The target is an orphan protein from Moritella, or possibly one domain of it.

Target sequence: MLAVEFEILVKDGLALVSRVKQEIRFIRSCNYTQASLDILHTASFNLDSVEDLLNYANELALKNNDVAGEKVLIASHAIKKVQSMLSRQFDAELDCESQPWFENVAANIGICA

Starting minibinder: SSVKRIIRRLVEMNSDEVIIAAIRRLLKEGLMDAETVEKLIEAVEEYKDNPKELIKAVEEIIKQ

Here is the predicted structure of the unmutated complex.
């Protein structure tokens, strides 16, 4: 995979994380039970940690470290778990713009693995 | 309490890499001291092949 293609893949992943965090803020504005707030807090914190992992993957790629792709794949699985949890708990529809990114991660990193 | 709940859910949901990133973020945000972070990272590395034992070790470390 070309370095510029990997950098774009990471940037698109970070944009997806940002959009899911925006959806969490919207759900939070509509849901005030303590259970809902705890779930949304955990989801937001998980996504912050995923952002850290994606940024780390980009650092590894800049150093030509061959495990950078693994970090993106791991991040993608974590993002999908958060989206699935939000969909189940709040009937949220979060997938409309995310599917191409998941497909790109699978195609570009799953093949290399 | 809410930190404990976050950690338990993260350990149950995620790979070691995401868990370590989350633990380091807790340190960065001042929600967890460096000694506890070191113990948690050591536990993740020690029990990476044994999720059941990892959960027990994490719960022991965070219970206070």

All structures and outcomes described here are computed predictions, and none has been tested by experiment.

## Mutant 1: I6L/M13T/V18I

The starting design is the first template, meaning the best design so far, and receives I6L/M13T/V18I. In the binder's first helix, I6 rests on target F45 and M13 makes a backbone hydrogen bond to target K81. In the second, V18 only grazes target N46, S49, L53, I74 and A78.

Predicted affinity improves, and this mutant becomes the template. L6 reaches target T42 as well as F45, T13 keeps the backbone bond, and I18 settles against target V50, I74 and A78. Binder L10 and A22 also gain contact with target T42 and F45, respectively. Closer packing probably helps, though no single edit can be credited.

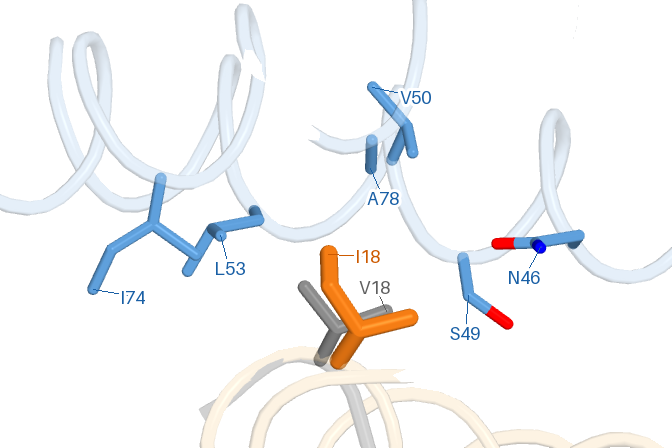
V18I among target V50, I74 and A78, with the old side chain in gray, the new one in orange and target residues in blue. Only one of the repeated predictions is pictured each time, with dashes for its possible hydrogen bonds; the discussion ignores those that don't recur across predictions.

## Mutant 2: L6V/E29R

L6V shortens the leucine lying on target T42 and F45, while E29R reverses the charge of a second-helix residue that brushes F45.

The predicted outcome for target engagement is a large loss, with no reliable bound arrangement. Valine may be too short to cover the patch that leucine does, but the arginine could also be responsible.

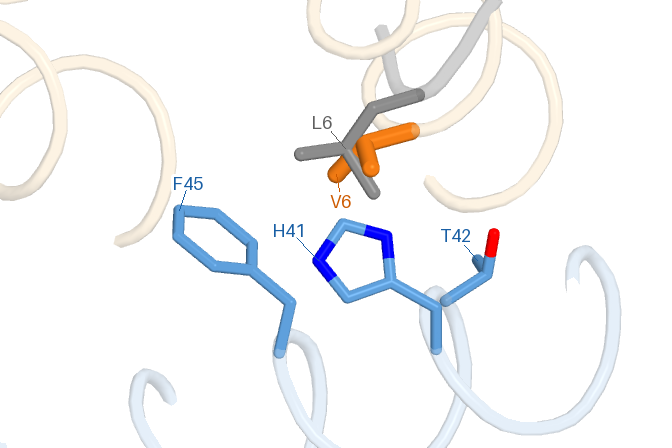
L6V beside target H41, T42 and F45.

## Mutant 3: L6F/R25I/E29I

L6F/R25I/E29I alters the same two positions along with R25, a second-helix residue that lies against target F45 and D48 and forms a salt bridge with target D52.

In predicted binding, this mutant is severely impaired, and its placement on the target is uncertain. Isoleucine cannot form the salt bridge, and a rigid ring at position 6 may crowd F45.

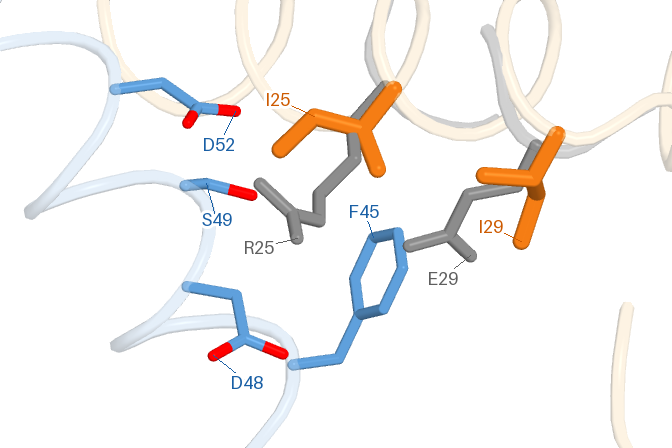
R25I and E29I, laid onto the template's pose, near target F45, D48 and D52.

## Mutant 4: R9N/N14L

In the binder's first helix, R9 leans on target T42, and in the following loop N14 hydrogen bonds to target N46.

Under R9N/N14L, interaction with the target is predicted to be strongly disfavoured, and no dependable complex emerges. Leucine has no polar group to offer N46, and asparagine lacks arginine's reach, so either edit could account for the loss.

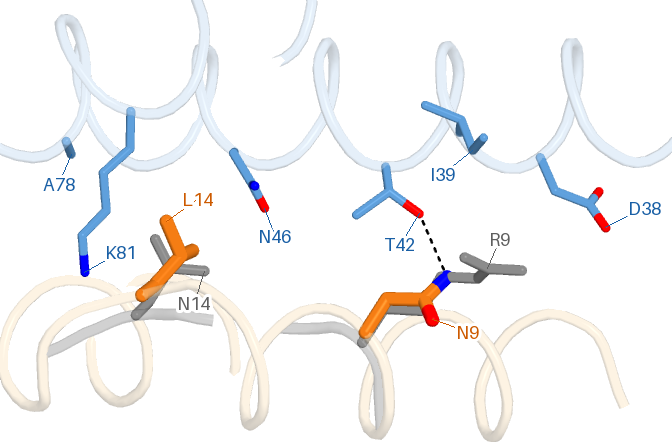
R9N and N14L with target residues including T42 and N46.

## Mutant 5: R25K/L26Y

R25K/L26Y changes neighbouring binder residues that both touch target F45, with R25 also meeting target D48 and D52.

The binder is expected to bind far worse and has no well-defined position on the target. Lysine keeps the charge but lacks arginine's flat, hydrogen-bonding guanidinium group, while tyrosine adds bulk and a hydroxyl beside F45. Their effects cannot be separated here.

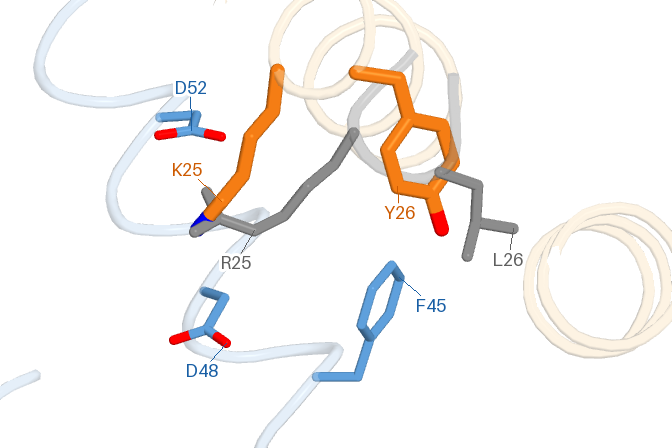
R25K and L26Y near target F45, D48 and D52.

## Mutant 6: A22F

A22F replaces a second-helix alanine whose methyl group sits against target F45.

Predicted affinity falls sharply, leaving no convincing bound structure. Because this edit comes alone, the loss can be assigned to position 22. The helix probably approaches F45 too closely to accommodate another aromatic ring.

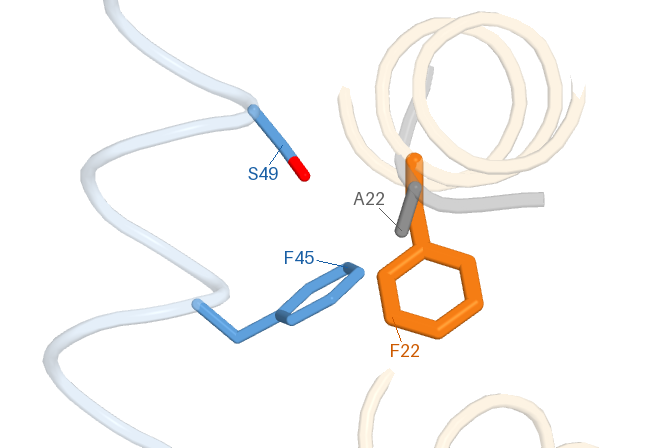
A22F beside target F45 and S49.

## Mutant 7: R9S/A21H/A22F

Here A22F is joined by R9S, at the binder's contact with target T42, and A21H, at an alanine resting on target S49.

The computed result is a large loss of engagement, again without a trustworthy complex. A22F is sufficient for such a loss, so little can be learned about the other edits, although histidine may also be crowded at position 21.

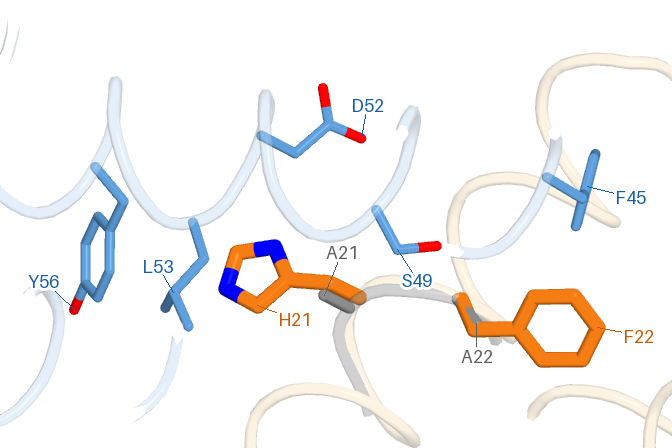
A21H and A22F with target residues including F45, S49 and L53.

## Mutant 8: E17W/I18R/R25N

E17W/I18R/R25N lies entirely in the binder's second helix. E17 touches target K71 and I74 and forms a salt bridge with K71, I18 contacts target V50, I74 and A78, and R25 pairs with target D52.

Modelled binding is heavily impaired, and the binder cannot be placed with confidence. The edits remove the charges behind both salt bridges and introduce a charge at a hydrophobic patch, any of which could be costly.

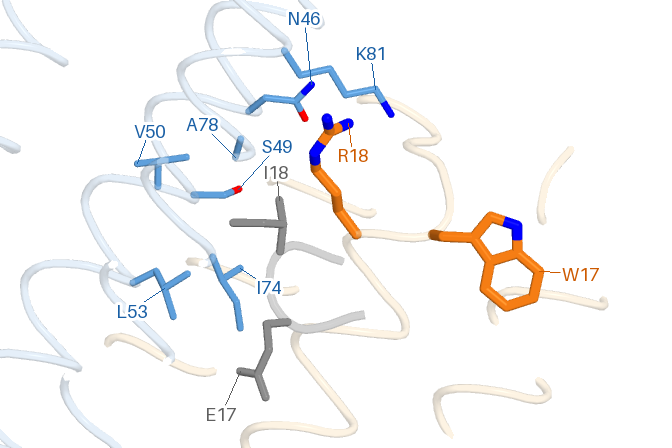
E17W and I18R with target residues including V50, L53, I74 and A78.

## Mutant 9: E17D

E17D removes one methylene group from the binder glutamate that touches target I74 and pairs with target K71.

Interaction is predicted to be strongly favoured, and this mutant becomes the template. D17 retains the salt bridge and the contacts with K71 and I74, and adds one with target L53, which binder I18 now also reaches. The shorter acid probably lets the helix sit more snugly, and it has less flexibility to lose on binding.

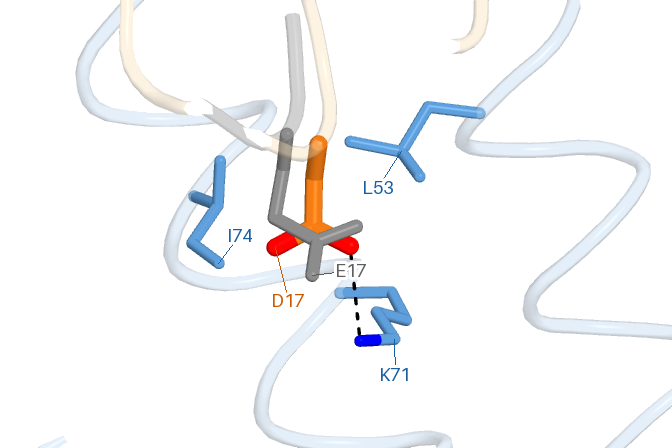
E17D among target L53, K71 and I74.

## Mutant 10: I18Q/L26V

I18Q/L26V changes the binder isoleucine nestled among target V50, L53, I74 and A78, together with the leucine on target F45.

The binder is predicted to bind much worse, with no credible docked arrangement. Glutamine brings a polar amide to a nonpolar surface, and valine may fall short of F45, so the loss could arise at either site.

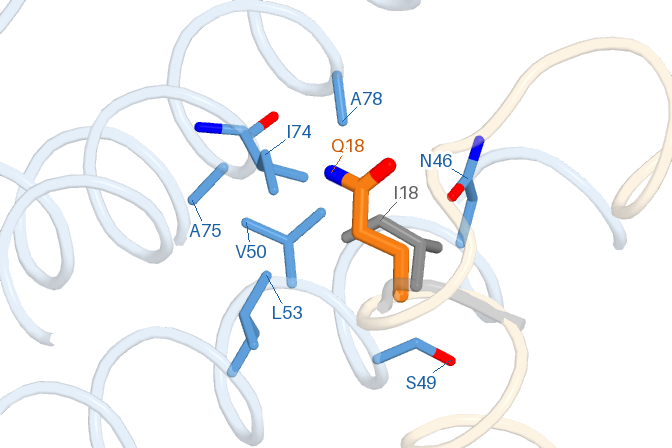
I18Q, laid onto the template's pose, near target V50, L53, I74 and A78.

## Mutant 11: E59K

E59K reverses a charge in the binder's fourth helix, at a position with no persistent target contact.

Predicted affinity worsens. K59 makes no lasting contact either, so the contacts do not explain the result. An effect on the binder's fold or overall charge is possible.

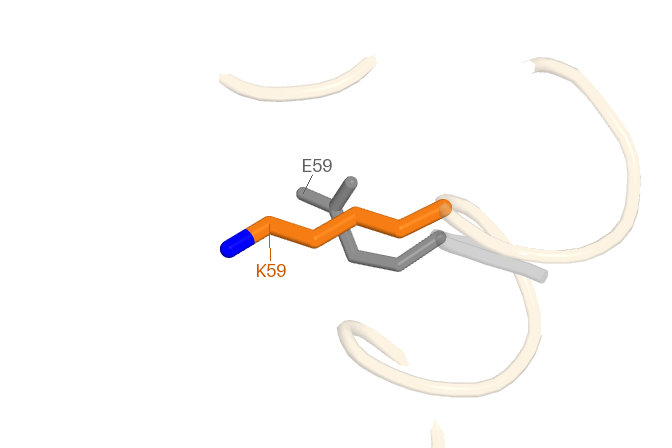
E59K, with no target residue close enough to be drawn.

## Mutant 12: L6K/A22K/L26W

L6K/A22K/L26W replaces binder residues that all lie against target F45, with L6 also touching target T42.

The predicted outcome is a large loss, and no bound structure can be assigned reliably. Lysines are poorly suited to a close nonpolar contact, and tryptophan may overfill the space. The result is consistent with the apparent lack of room at position 22.

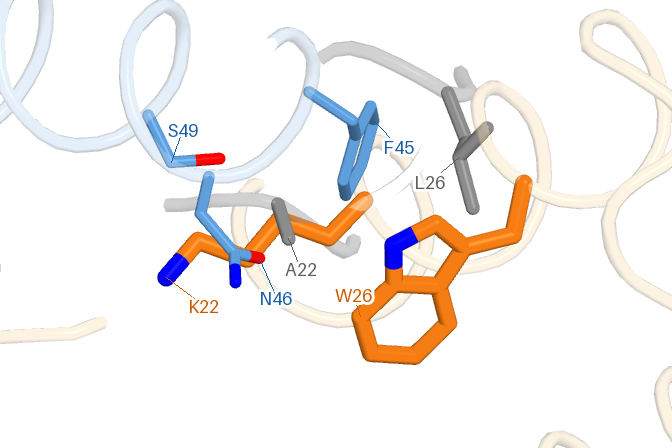
A22K and L26W near target F45, N46 and S49.

## Mutant 13: R25Q/K28R

R25Q/K28R changes the binder arginine that touches target F45 and D48 and pairs with D52, along with a lysine one helical turn away that has no regular target contact.

Predicted binding is greatly impaired. Q25 still lies against F45 and D48 and hydrogen bonds to target D48 and S49, while R28 takes over the salt bridge to D52. These plausible contacts apparently cannot replace R25, which suggests that the position supplying the charge matters.

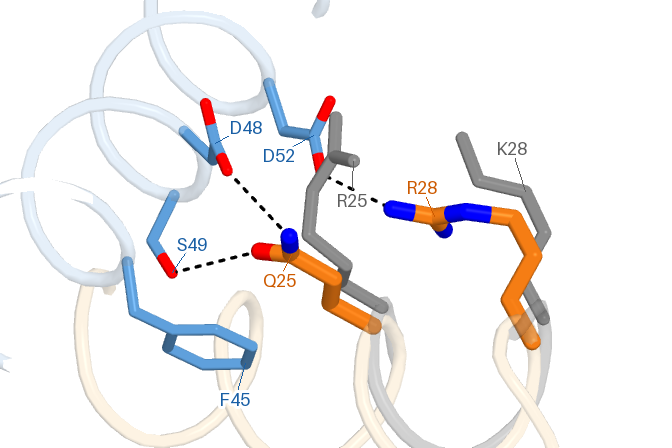
R25Q and K28R with target F45, D48, S49 and D52.

## Mutant 14: L10E/I18V

Binder L10, in the first helix, covers target T42, F45 and N46, while I18 meets target V50, L53, I74 and A78.

Under L10E/I18V, interaction is expected to be strongly disfavoured. Both new side chains only skim the target, and binder N14 loses its hydrogen bond to target N46. A carboxylate beside F45 is the likelier cause, since the starting design already accommodates V18.

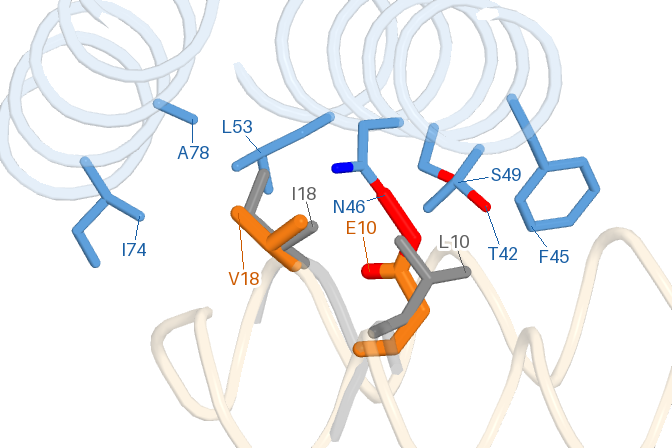
L10E and I18V with target residues including T42, F45, N46 and I74.

## Mutant 15: S15P/I18V

S15P/I18V pairs the same shortening of I18 with an edit in the loop before the binder's second helix, where S15 only brushes target I74.

The binder is predicted to bind better, and this mutant becomes the template. P15 rests against I74, while V18 keeps firm contact only with target V50. Proline may stiffen the loop and cover surface that valine gives up, although neither edit is isolated. The tolerance of valine here points further to L10E as the problem in the previous mutant.

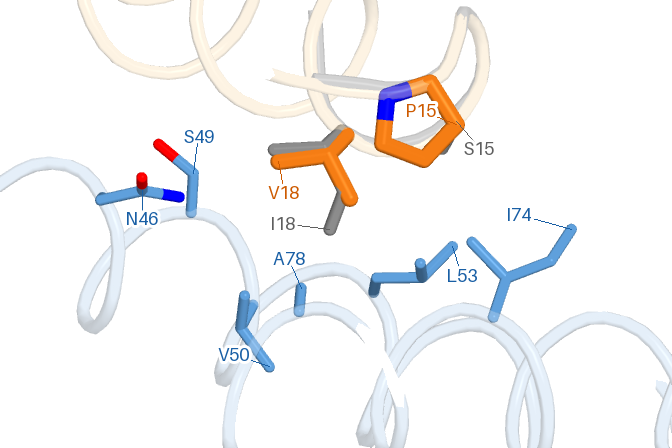
S15P and I18V with target residues including V50, L53 and I74.

## Mutant 16: E12K/T13E

E12K/T13E alters the end of the binder's first helix. E12 has no sustained target contact, and T13 makes the backbone hydrogen bond to target K81.

Computed affinity declines. E13 preserves the backbone bond but gains no salt bridge with K81. Elsewhere, binder V18 loses contact with target V50, and binder E29 comes close to the similarly charged target D48. A small shift of the whole binder may be responsible.

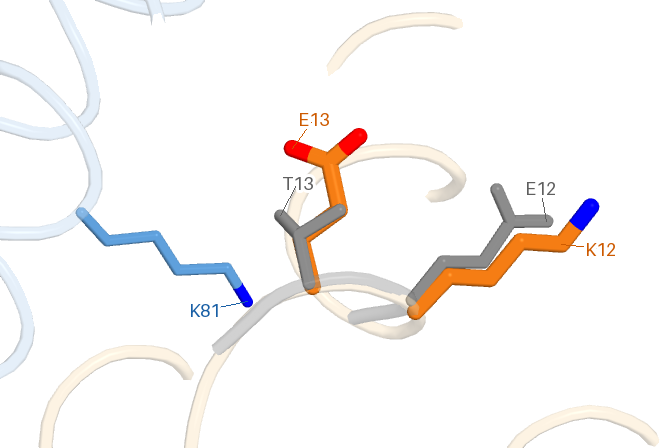
E12K and T13E near target K81.

## Mutant 17: E12K/T13E/K28R

The same pair of edits, at the non-contacting E12 and the backbone-bonded T13, is combined with K28R, at a binder lysine that now grazes target D52.

The predicted outcome for engagement is a loss, and the template is retained. R28 forms a salt bridge with D52, E13 keeps the backbone bond to target K81, and K12 stays clear of the target. The extra ion pair, perhaps too exposed to contribute much, does not make up for E12K/T13E.

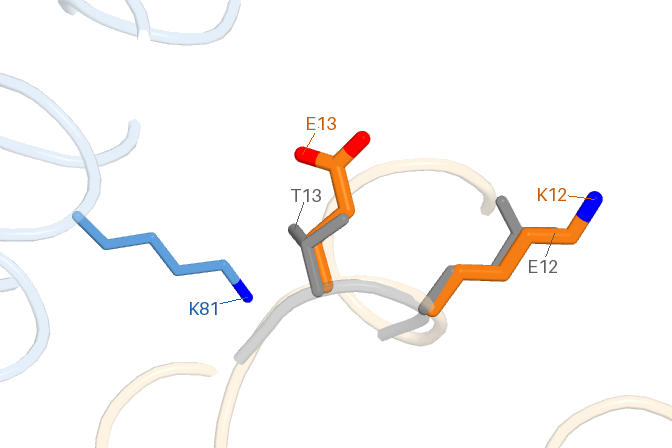
E12K and T13E of the triple mutant near target K81.

## What the target wants from a binder

The best design overall is mutant 15, which carries I6L/M13T/S15P/E17D, with position 18 returned to its original valine. Its interface is modelled with confidence, and it is predicted to bind far better than the starting design.

Final sequence: SSVKRLIRRLVETNPDDVIIAAIRRLLKEGLMDAETVEKLIEAVEEYKDNPKELIKAVEEIIKQ

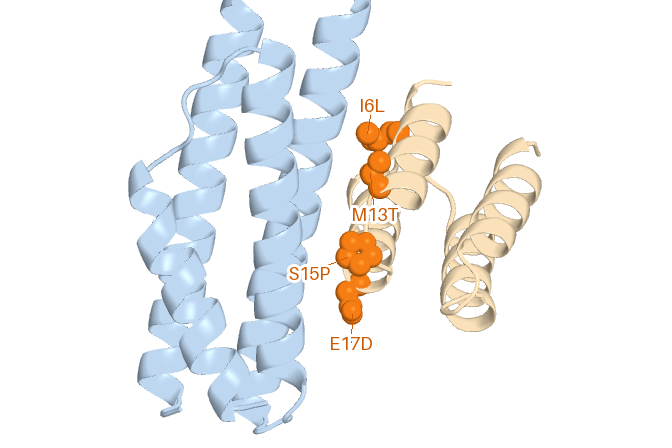
The whole final complex, with the target in pale blue, the binder in pale orange and side chains that differ from the start as orange spheres.

The predictions favour a close aliphatic fit around target F45, supplied by binder L6, L10 and L26 and a small residue at position 22. Binder A21 lies against target S49. At the patch formed by target V50, L53 and I74, they favour proline at binder position 15, valine or isoleucine at 18, and aspartate at 17, whose pairing with target K71 accompanies the only gain traced to a single edit.

The favoured polar contacts join binder R25 to target D52, R9 to target T42, N14 to target N46, and the backbone of position 13 to target K81. Every mutant replacing R25 fares much worse, although each also carries other edits.

The predictions argue against bulk at binder position 22 and, less directly, against charged or polar residues at 6, 10 and 18 or resized side chains at 6 and 26. They also give reason to avoid E12K/T13E and the remote E59K, and they show no benefit from a salt bridge at position 28.